# Exploring a nanobody's interface with a MarR-type protein

The nanobody in this example covers a largely helical, mostly hydrophobic surface on an HTH MarR-type domain-containing protein from *Curtobacterium*. Leucines, phenylalanines, alanines and a proline make up much of this patch.

Target sequence: MAAAWSKRLFGDSHFLHVANAISVGAEELDALELRDALQLSQSAVRRVLIDLEAVSLLERLERPSRTARQRYRRAAHPFWAATAALYGTAAERDE

Starting nanobody: EVQLVESGGGLVQAGGSLRLSCAASGFTSSSYLMTWYRQAPGKEREWVAAIFSSGIVVYADSVKGRFTISRDNSKNTVYLQMNSLKPEDTAVYYCNVLIFSRGSGAGEYWGQGTQVTVSS

Predicted starting complex, target first:
Amino acid sequence: MAAAWSKRLFGDSHFLHVANAISVGAEELDALELRDALQLSQSAVRRVLIDLEAVSLLERLERPSRTARQRYRRAAHPFWAATAALYGTAAERDE
Amino acid sequence: EVQLVESGGGLVQAGGSLRLSCAASGFTSSSYLMTWYRQAPGKEREWVAAIFSSGIVVYADSVKGRFTISRDNSKNTVYLQMNSLKPEDTAVYYCNVLIFSRGSGAGEYWGQGTQVTVSS
Repeated sequence: MAAAWSKRLFGDSHFLHVANAISVGAEELDALELRDALQLSQSAVRRVLIDLEAVSLLERLERPSRTARQRYRRAAHPFWAATAALYGTAAERDE
Repeated sequence: EVQLVESGGGLVQAGGSLRLSCAASGFTSSSYLMTWYRQAPGKEREWVAAIFSSGIVVYADSVKGRFTISRDNSKNTVYLQMNSLKPEDTAVYYCNVLIFSRGSGAGEYWGQGTQVTVSS
């Protein structure tokens, strides 16, 4: 069960879903794209993005204006491949 | 404080094997990713294998089938078993840990590296 594994490993039941979506998606992203793709609340997505940025797995991109949404770039790191593998294993056990 | 100490590097002929160890200390988190990186002269540092605290492993394509990463469950020690070594595997091998929990020690940490030289 992906949510249970996410809670156990990362302390957040949404962490693995969000991290996996980032790992398989485009290099650049924003919170709205993730909210829409995952049907999660803004706070759930933001909490995970903050955690990922805090360990330098996401890099904040410069905003073109003060009203533009904050965009991020996925850092080059084996974490993303490892997370996709972990998510795939957890999803298979749900089936 | 978090410390990583690599060992097991050395000189070996092509086709040979080496086993690297990375002893980690100074953190109590149950949520981490340990990664072996390598850097050959004049090249960028690249990851080769990683293991989650859960035991899930991933490998770079260049080492898949030849290298095996494993973890000692009773210790914070990770191993890299390198078989069928080739001259292009020659590099300094670095241990890295990424710690996710908010307890003391969260962040990314590096060891000092161990030299692996594969002669033809």

All structures and binding effects described here are inferred by computation, not observed in experiments. Residues are numbered sequentially along each chain, without an antibody numbering scheme. Each candidate is compared with its parent, the best design so far.

## Thr35 to Ser and Phe52 to Thr

Replacing binder Thr35 with Ser and Phe52 with Thr is likely a setback. In the parent, Phe52 of CDR2 lies against target Phe10, Phe79, Ala82, Thr83 and Leu86, while Thr35 of CDR1 grazes target Pro78. The candidate cannot be placed reliably on the target. Lost hydrophobic bulk is a plausible cause, but the two effects cannot be separated. The parent stays.

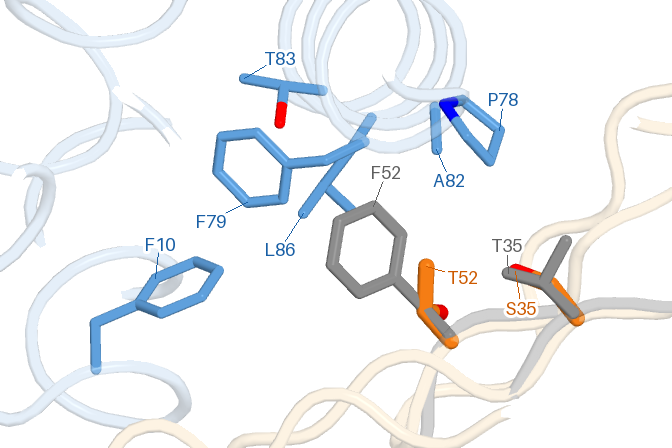
Thr35 to Ser and Phe52 to Thr on the parent's pose, with old side chains gray, new ones orange, and target residues, including Pro78 and Phe79, blue. Only one of the repeated predictions is pictured each time, with dashes for its possible hydrogen bonds; the text counts only contacts that most of the models share.

## Ser31 to Ala

Swap in Ala for Ser31 in CDR1, and predicted binding stays about level. A hydrogen bond to the backbone of target Leu9 gives way to faint contact with Leu9 and Phe10. Binder Phe100 gains target Leu57, while binder Phe52 loses target Phe10. The hydrogen bond appears dispensable, but without a gain, Ser31 remains.

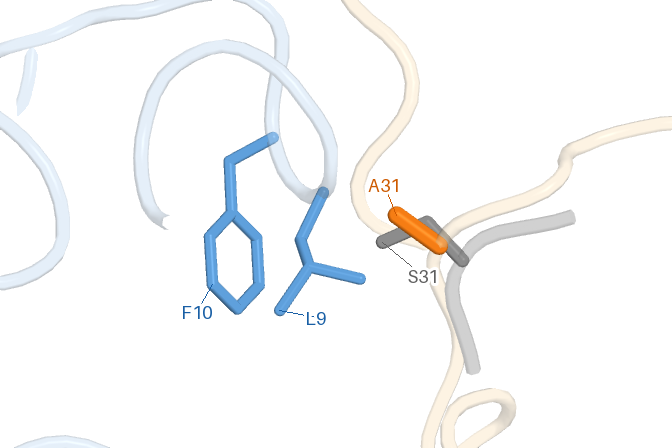
Ser31 to Ala beside target Leu9 and Phe10.

## Leu33 to Pro

The Leu33 to Pro candidate is dropped, with far worse predicted binding. This CDR1 leucine rests on target Phe79, and with proline no dependable complex emerges. Proline shortens the side chain's reach, removes a backbone NH and restricts the backbone, so both packing and local structure may suffer.

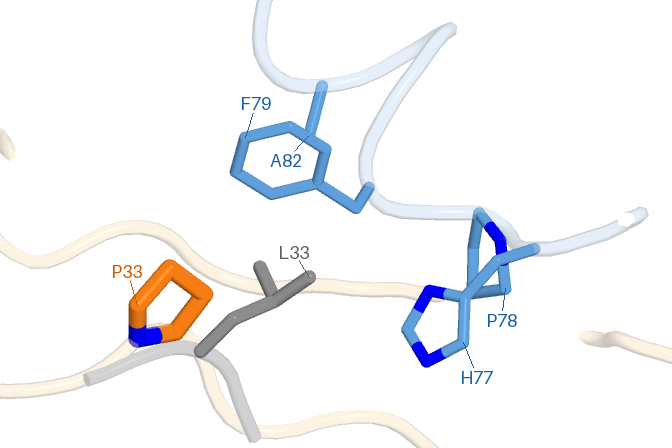
Leu33 to Pro on the parent's pose, near target Pro78 and Phe79.

## Ser31 to Thr and Phe52 to Tyr

Changing binder Ser31 to Thr and Phe52 to Tyr is likely a wash. Thr31 keeps the backbone hydrogen bond and adds packing against target Leu9 and Phe10. Tyr52 forms a hydrogen bond to target Thr83 but loses Phe10, and binder Ser54 leaves target Leu9. Gains and losses may cancel, and neither replacement is kept.

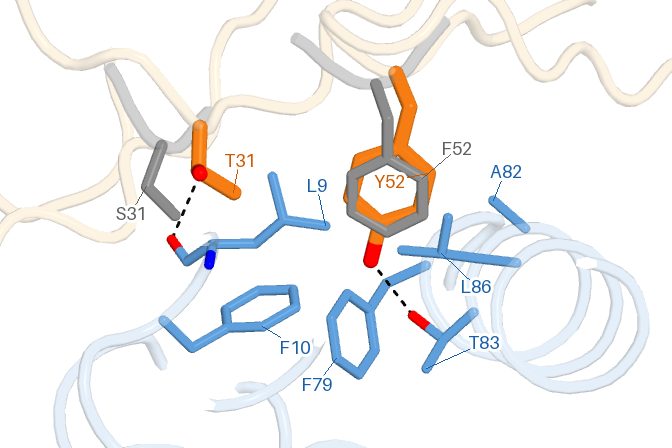
Ser31 to Thr and Phe52 to Tyr with target Leu9, Phe10 and Thr83.

## Leu98 to Ile

Put Ile in place of Leu98 in CDR3, and the nanobody is expected to bind much like its parent. Both isomers contact target Val55 and Leu57, though isoleucine trades Phe79 for His77. Among other shifts, binder Tyr37 gains a hydrogen bond to target His77. Either hydrophobic shape seems acceptable here, and Leu98 stays.

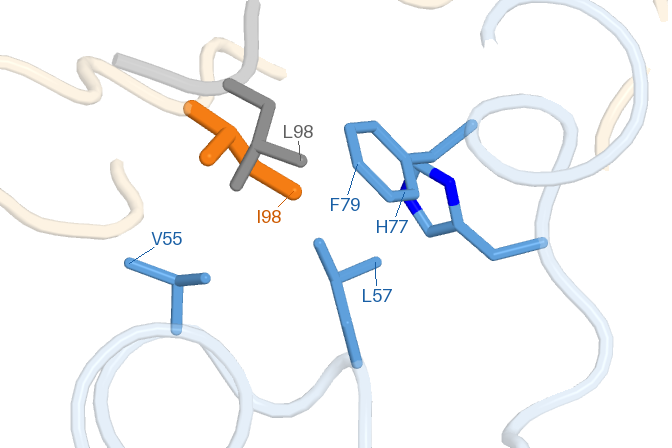
Leu98 to Ile among target Val55, Leu57, His77 and Phe79.

## Ala50 to Ser

The Ala50 to Ser candidate brings no predicted gain or loss. Alanine in this CDR2 position only brushes target Pro78, and serine makes no lasting target contact. The added hydroxyl apparently finds no partner across the interface, and the parent is retained.

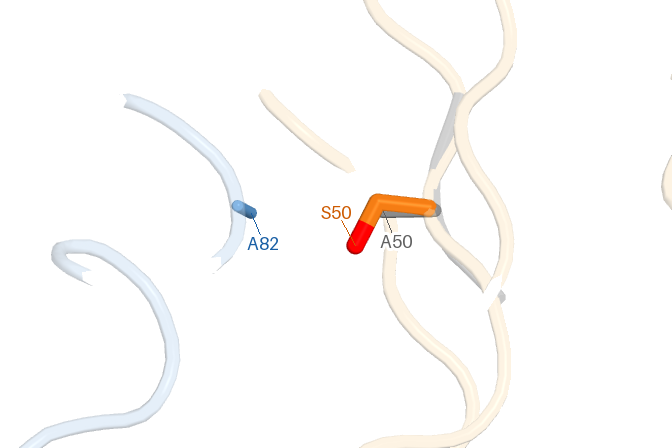
Ala50 to Ser near target Ala82, with the parent laid onto the candidate's pose.

## Ile56 to Thr

Ile56 to Thr in CDR2 is likely an improvement. Isoleucine contacts target Ala85, Leu86 and Thr89, whereas threonine keeps only the first two. A smaller, more polar residue with the same branching may suit a partly exposed site, although the contacts alone do not explain the gain. This candidate becomes the parent.

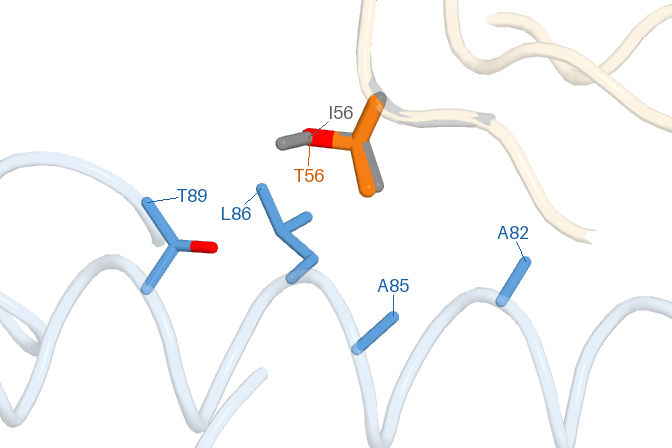
Ile56 to Thr beside target Ala85, Leu86 and Thr89.

## Ser30 to Tyr and Val58 to Leu

Swap in Tyr for Ser30 and Leu for Val58, and the nanobody ends up a far weaker binder in the prediction. Ser30 in CDR1 has no persistent target contact, while Val58 in CDR2 sits against target Ala82. The candidate finds no convincing binding position. Either enlargement could be responsible, and both are discarded.

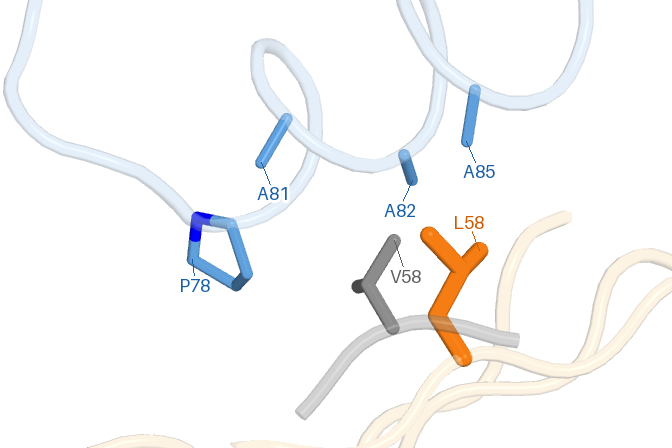
Val58 to Leu near target Pro78, Ala81, Ala82 and Ala85.

## Ser31 to Leu

The Ser31 to Leu candidate is set aside, as it is predicted to bind worse. Leucine lies against target Leu9 and Phe10 but forfeits the backbone hydrogen bond, and binder Phe100 loses target Phe10. Since alanine gives up the same bond without penalty, leucine's bulk is the likelier problem.

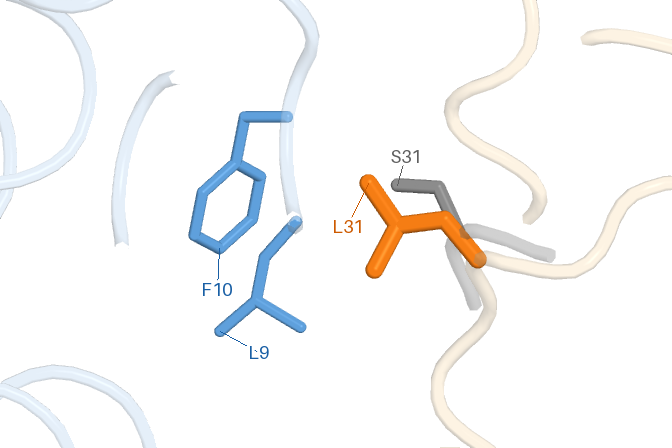
Ser31 to Leu beside target Leu9 and Phe10.

## Thr35 to Tyr and Arg102 to Asn

Together, binder Thr35 to Tyr and Arg102 to Asn are likely a setback. Thr35 rests on target Pro78 in this parent, whereas the larger tyrosine meets His77 instead. In CDR3, Asn102 lacks arginine's charge and its light touch on target Gly11. Either change could matter, and neither is carried forward.

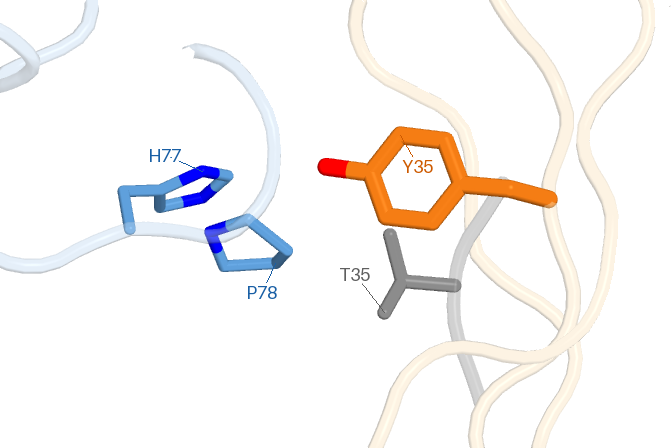
Thr35 to Tyr beside target His77 and Pro78.

## Val58 to Leu

Change only binder Val58 to Leu, and computed binding becomes far weaker. Valine fits against target Ala82, but leucine yields no reliable complex. This replacement alone could therefore account for the earlier result with Ser30 to Tyr. The target helix probably approaches too closely to admit a longer side chain, and Val58 stays.

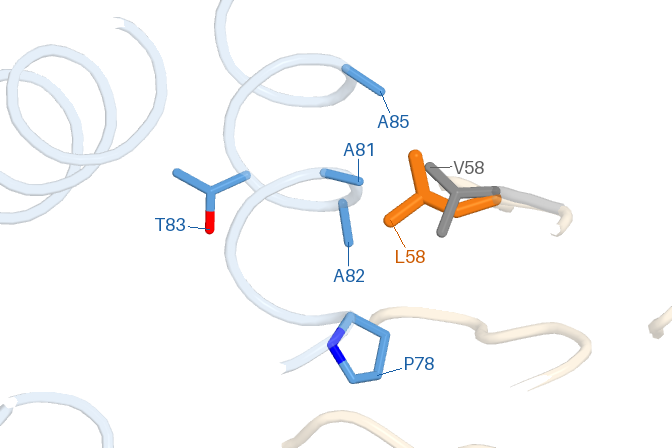
Val58 to Leu on the parent's pose, facing target Ala81, Ala82 and Ala85.

## Ile99 to Tyr

The Ile99 to Tyr candidate is dropped for weaker modelled binding. Ile99 in CDR3 skims target Val55, while tyrosine holds no steady contact. Despite a few new contacts elsewhere, binder Thr56 loses target Leu86, and the hydrogen bond to target His77 passes from binder Glu108 to Tyr37. The cost may be indirect, arising from a shifted loop.

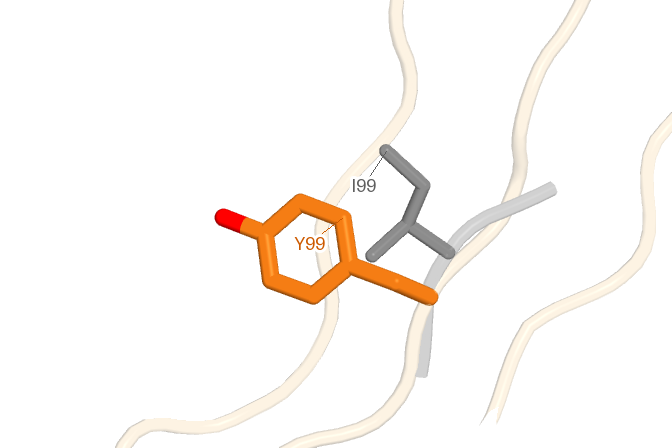
Ile99 to Tyr, with no target residue close enough to draw.

## Thr56 to Pro

Binder Thr56 to Pro is likely a step backward. Threonine's packing against target Ala85 and Leu86 dwindles to a glancing contact with Leu86. Binder Thr35 also loses target Pro78, and binder Leu98 loses target Val55. Proline may reshape CDR2 enough to change how the nanobody sits, and Thr56 is retained.

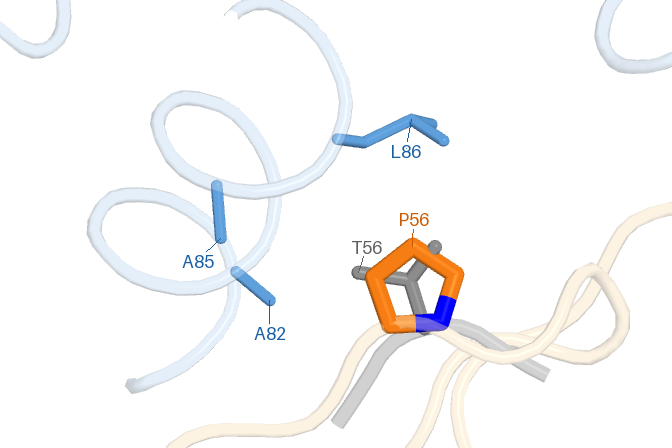
Thr56 to Pro near target Ala82, Ala85 and Leu86.

## Phe52 to Met

Swap in Met for Phe52, and the nanobody is predicted to bind more strongly. Methionine keeps target Phe79 and Ala82 while giving up Phe10, Thr83 and Leu86, and binder Leu33 gains target Pro78. A flexible hydrophobic chain may let the surfaces settle together better than an aromatic ring does, even with fewer partners. Met52 joins Thr56 in the new parent.

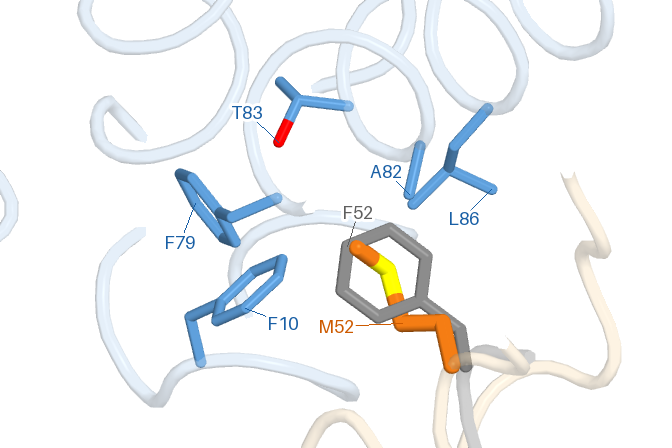
Phe52 to Met among target Phe10, Phe79, Ala82, Thr83 and Leu86.

## Phe100 to Val and Gly107 to Leu

The candidate combining Phe100 to Val and Gly107 to Leu is rejected, with far worse predicted binding. In the parent's CDR3, Phe100 lies against target Phe10, Val55 and Phe79, and Gly107 just reaches target Val55. The candidate has no trustworthy bound structure. Valine may be too short, or the loop may need glycine's small size and flexibility.

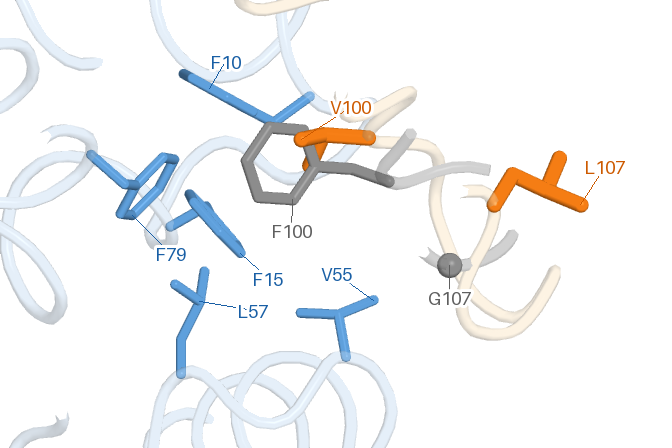
Phe100 to Val and Gly107 to Leu near target Phe10, Val55 and Phe79.

## Leu98 to Ala

Binder Leu98 to Ala is likely a large setback. Leucine covers target Val55 and Leu57, and with alanine the nanobody's placement becomes uncertain. Given the earlier tolerance of isoleucine, this site seems to need hydrophobic volume more than one exact shape. The parent stays.

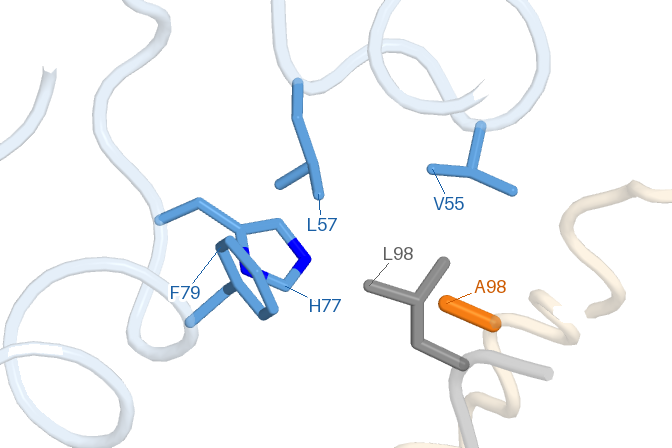
Leu98 to Ala facing target Val55, Leu57, His77 and Phe79.

## Leu98 to Ile and Gly107 to Pro

Introduce Leu98 to Ile with Gly107 to Pro, and the nanobody is expected to bind far more weakly. The parent's Leu98 meets target Val55 and Leu57, and its Gly107 grazes that valine, but the candidate cannot be positioned with confidence. Isoleucine alone is neutral in an earlier parent, so suspicion falls on proline constraining CDR3. Neither replacement is kept.

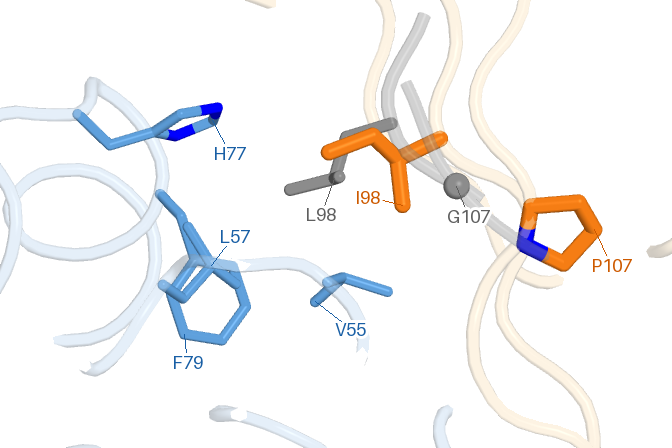
Leu98 to Ile and Gly107 to Pro near target Val55 and Leu57.

## Val57 to Ile and Phe100 to Leu

The candidate with Val57 to Ile and Phe100 to Leu is a keeper, predicted to bind better. Position 57 in CDR2 makes no sustained target contact with either side chain. Binder Leu100 retains target Phe10 and Phe79 but releases Val55, and binder Leu98 gains target His77. Leucine may fit the two aromatic rings more comfortably, although an indirect contribution from Ile57 cannot be excluded.

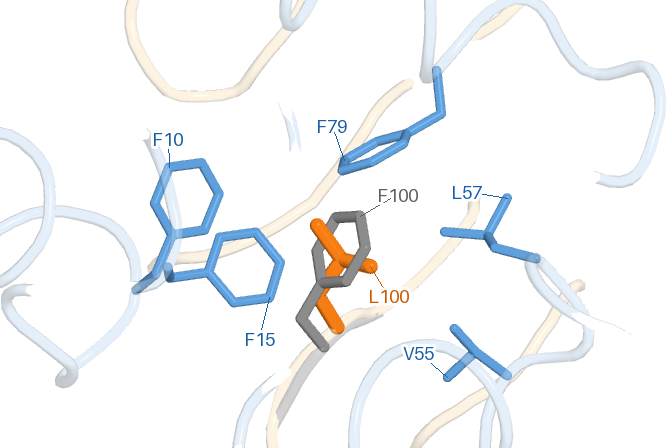
Phe100 to Leu among target Phe10, Val55 and Phe79.

## The resulting design and the target's preferences

The best design overall carries Phe52 to Met, Ile56 to Thr, Val57 to Ile and Phe100 to Leu. Its predicted binding is far better than the starting nanobody's, and its interface is modelled with confidence.

Final sequence: EVQLVESGGGLVQAGGSLRLSCAASGFTSSSYLMTWYRQAPGKEREWVAAIMSSGTIVYADSVKGRFTISRDNSKNTVYLQMNSLKPEDTAVYYCNVLILSRGSGAGEYWGQGTQVTVSS

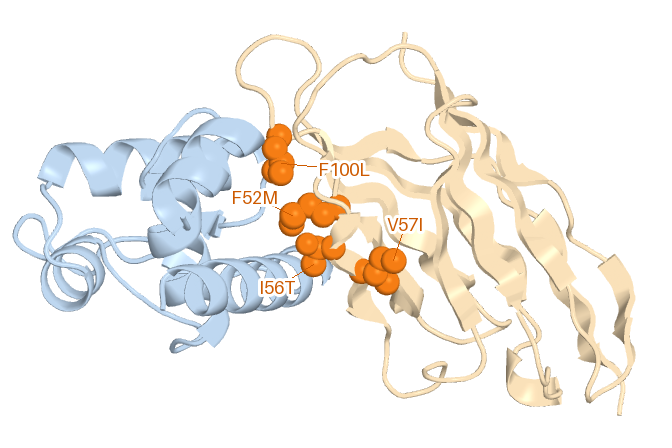
The final complex, with the target pale blue, the binder pale orange and side chains that differ from the start as orange spheres.

The predictions favor a hydrophobic center around target Pro78 and Phe79. Binder Leu33, Thr35 and framework residues Tyr37 and Trp47 surround the proline, while binder Leu33, Met52, Leu98 and Leu100 meet the phenylalanine. Two polar contacts accompany this packing, neither tested in isolation: binder Glu108 forms a hydrogen bond to target His77, and binder Arg102 a salt bridge with target Asp51.

Fit appears to matter more than the number of contacts. Along the target helix bearing Ala82, Ala85 and Leu86, the favored binder residues are flexible methionine at 52, small, polar threonine at 56 and compact valine at 58. In CDR3, they are a substantial aliphatic side chain at 98 and leucine at 100, the latter tested only alongside Ile57.

The predictions argue against proline at binder positions 33 and 56, leucine at 31 and 58, alanine at 98 and tyrosine at 99. They also suggest preserving Thr35 and Gly107, although that evidence comes only from paired replacements.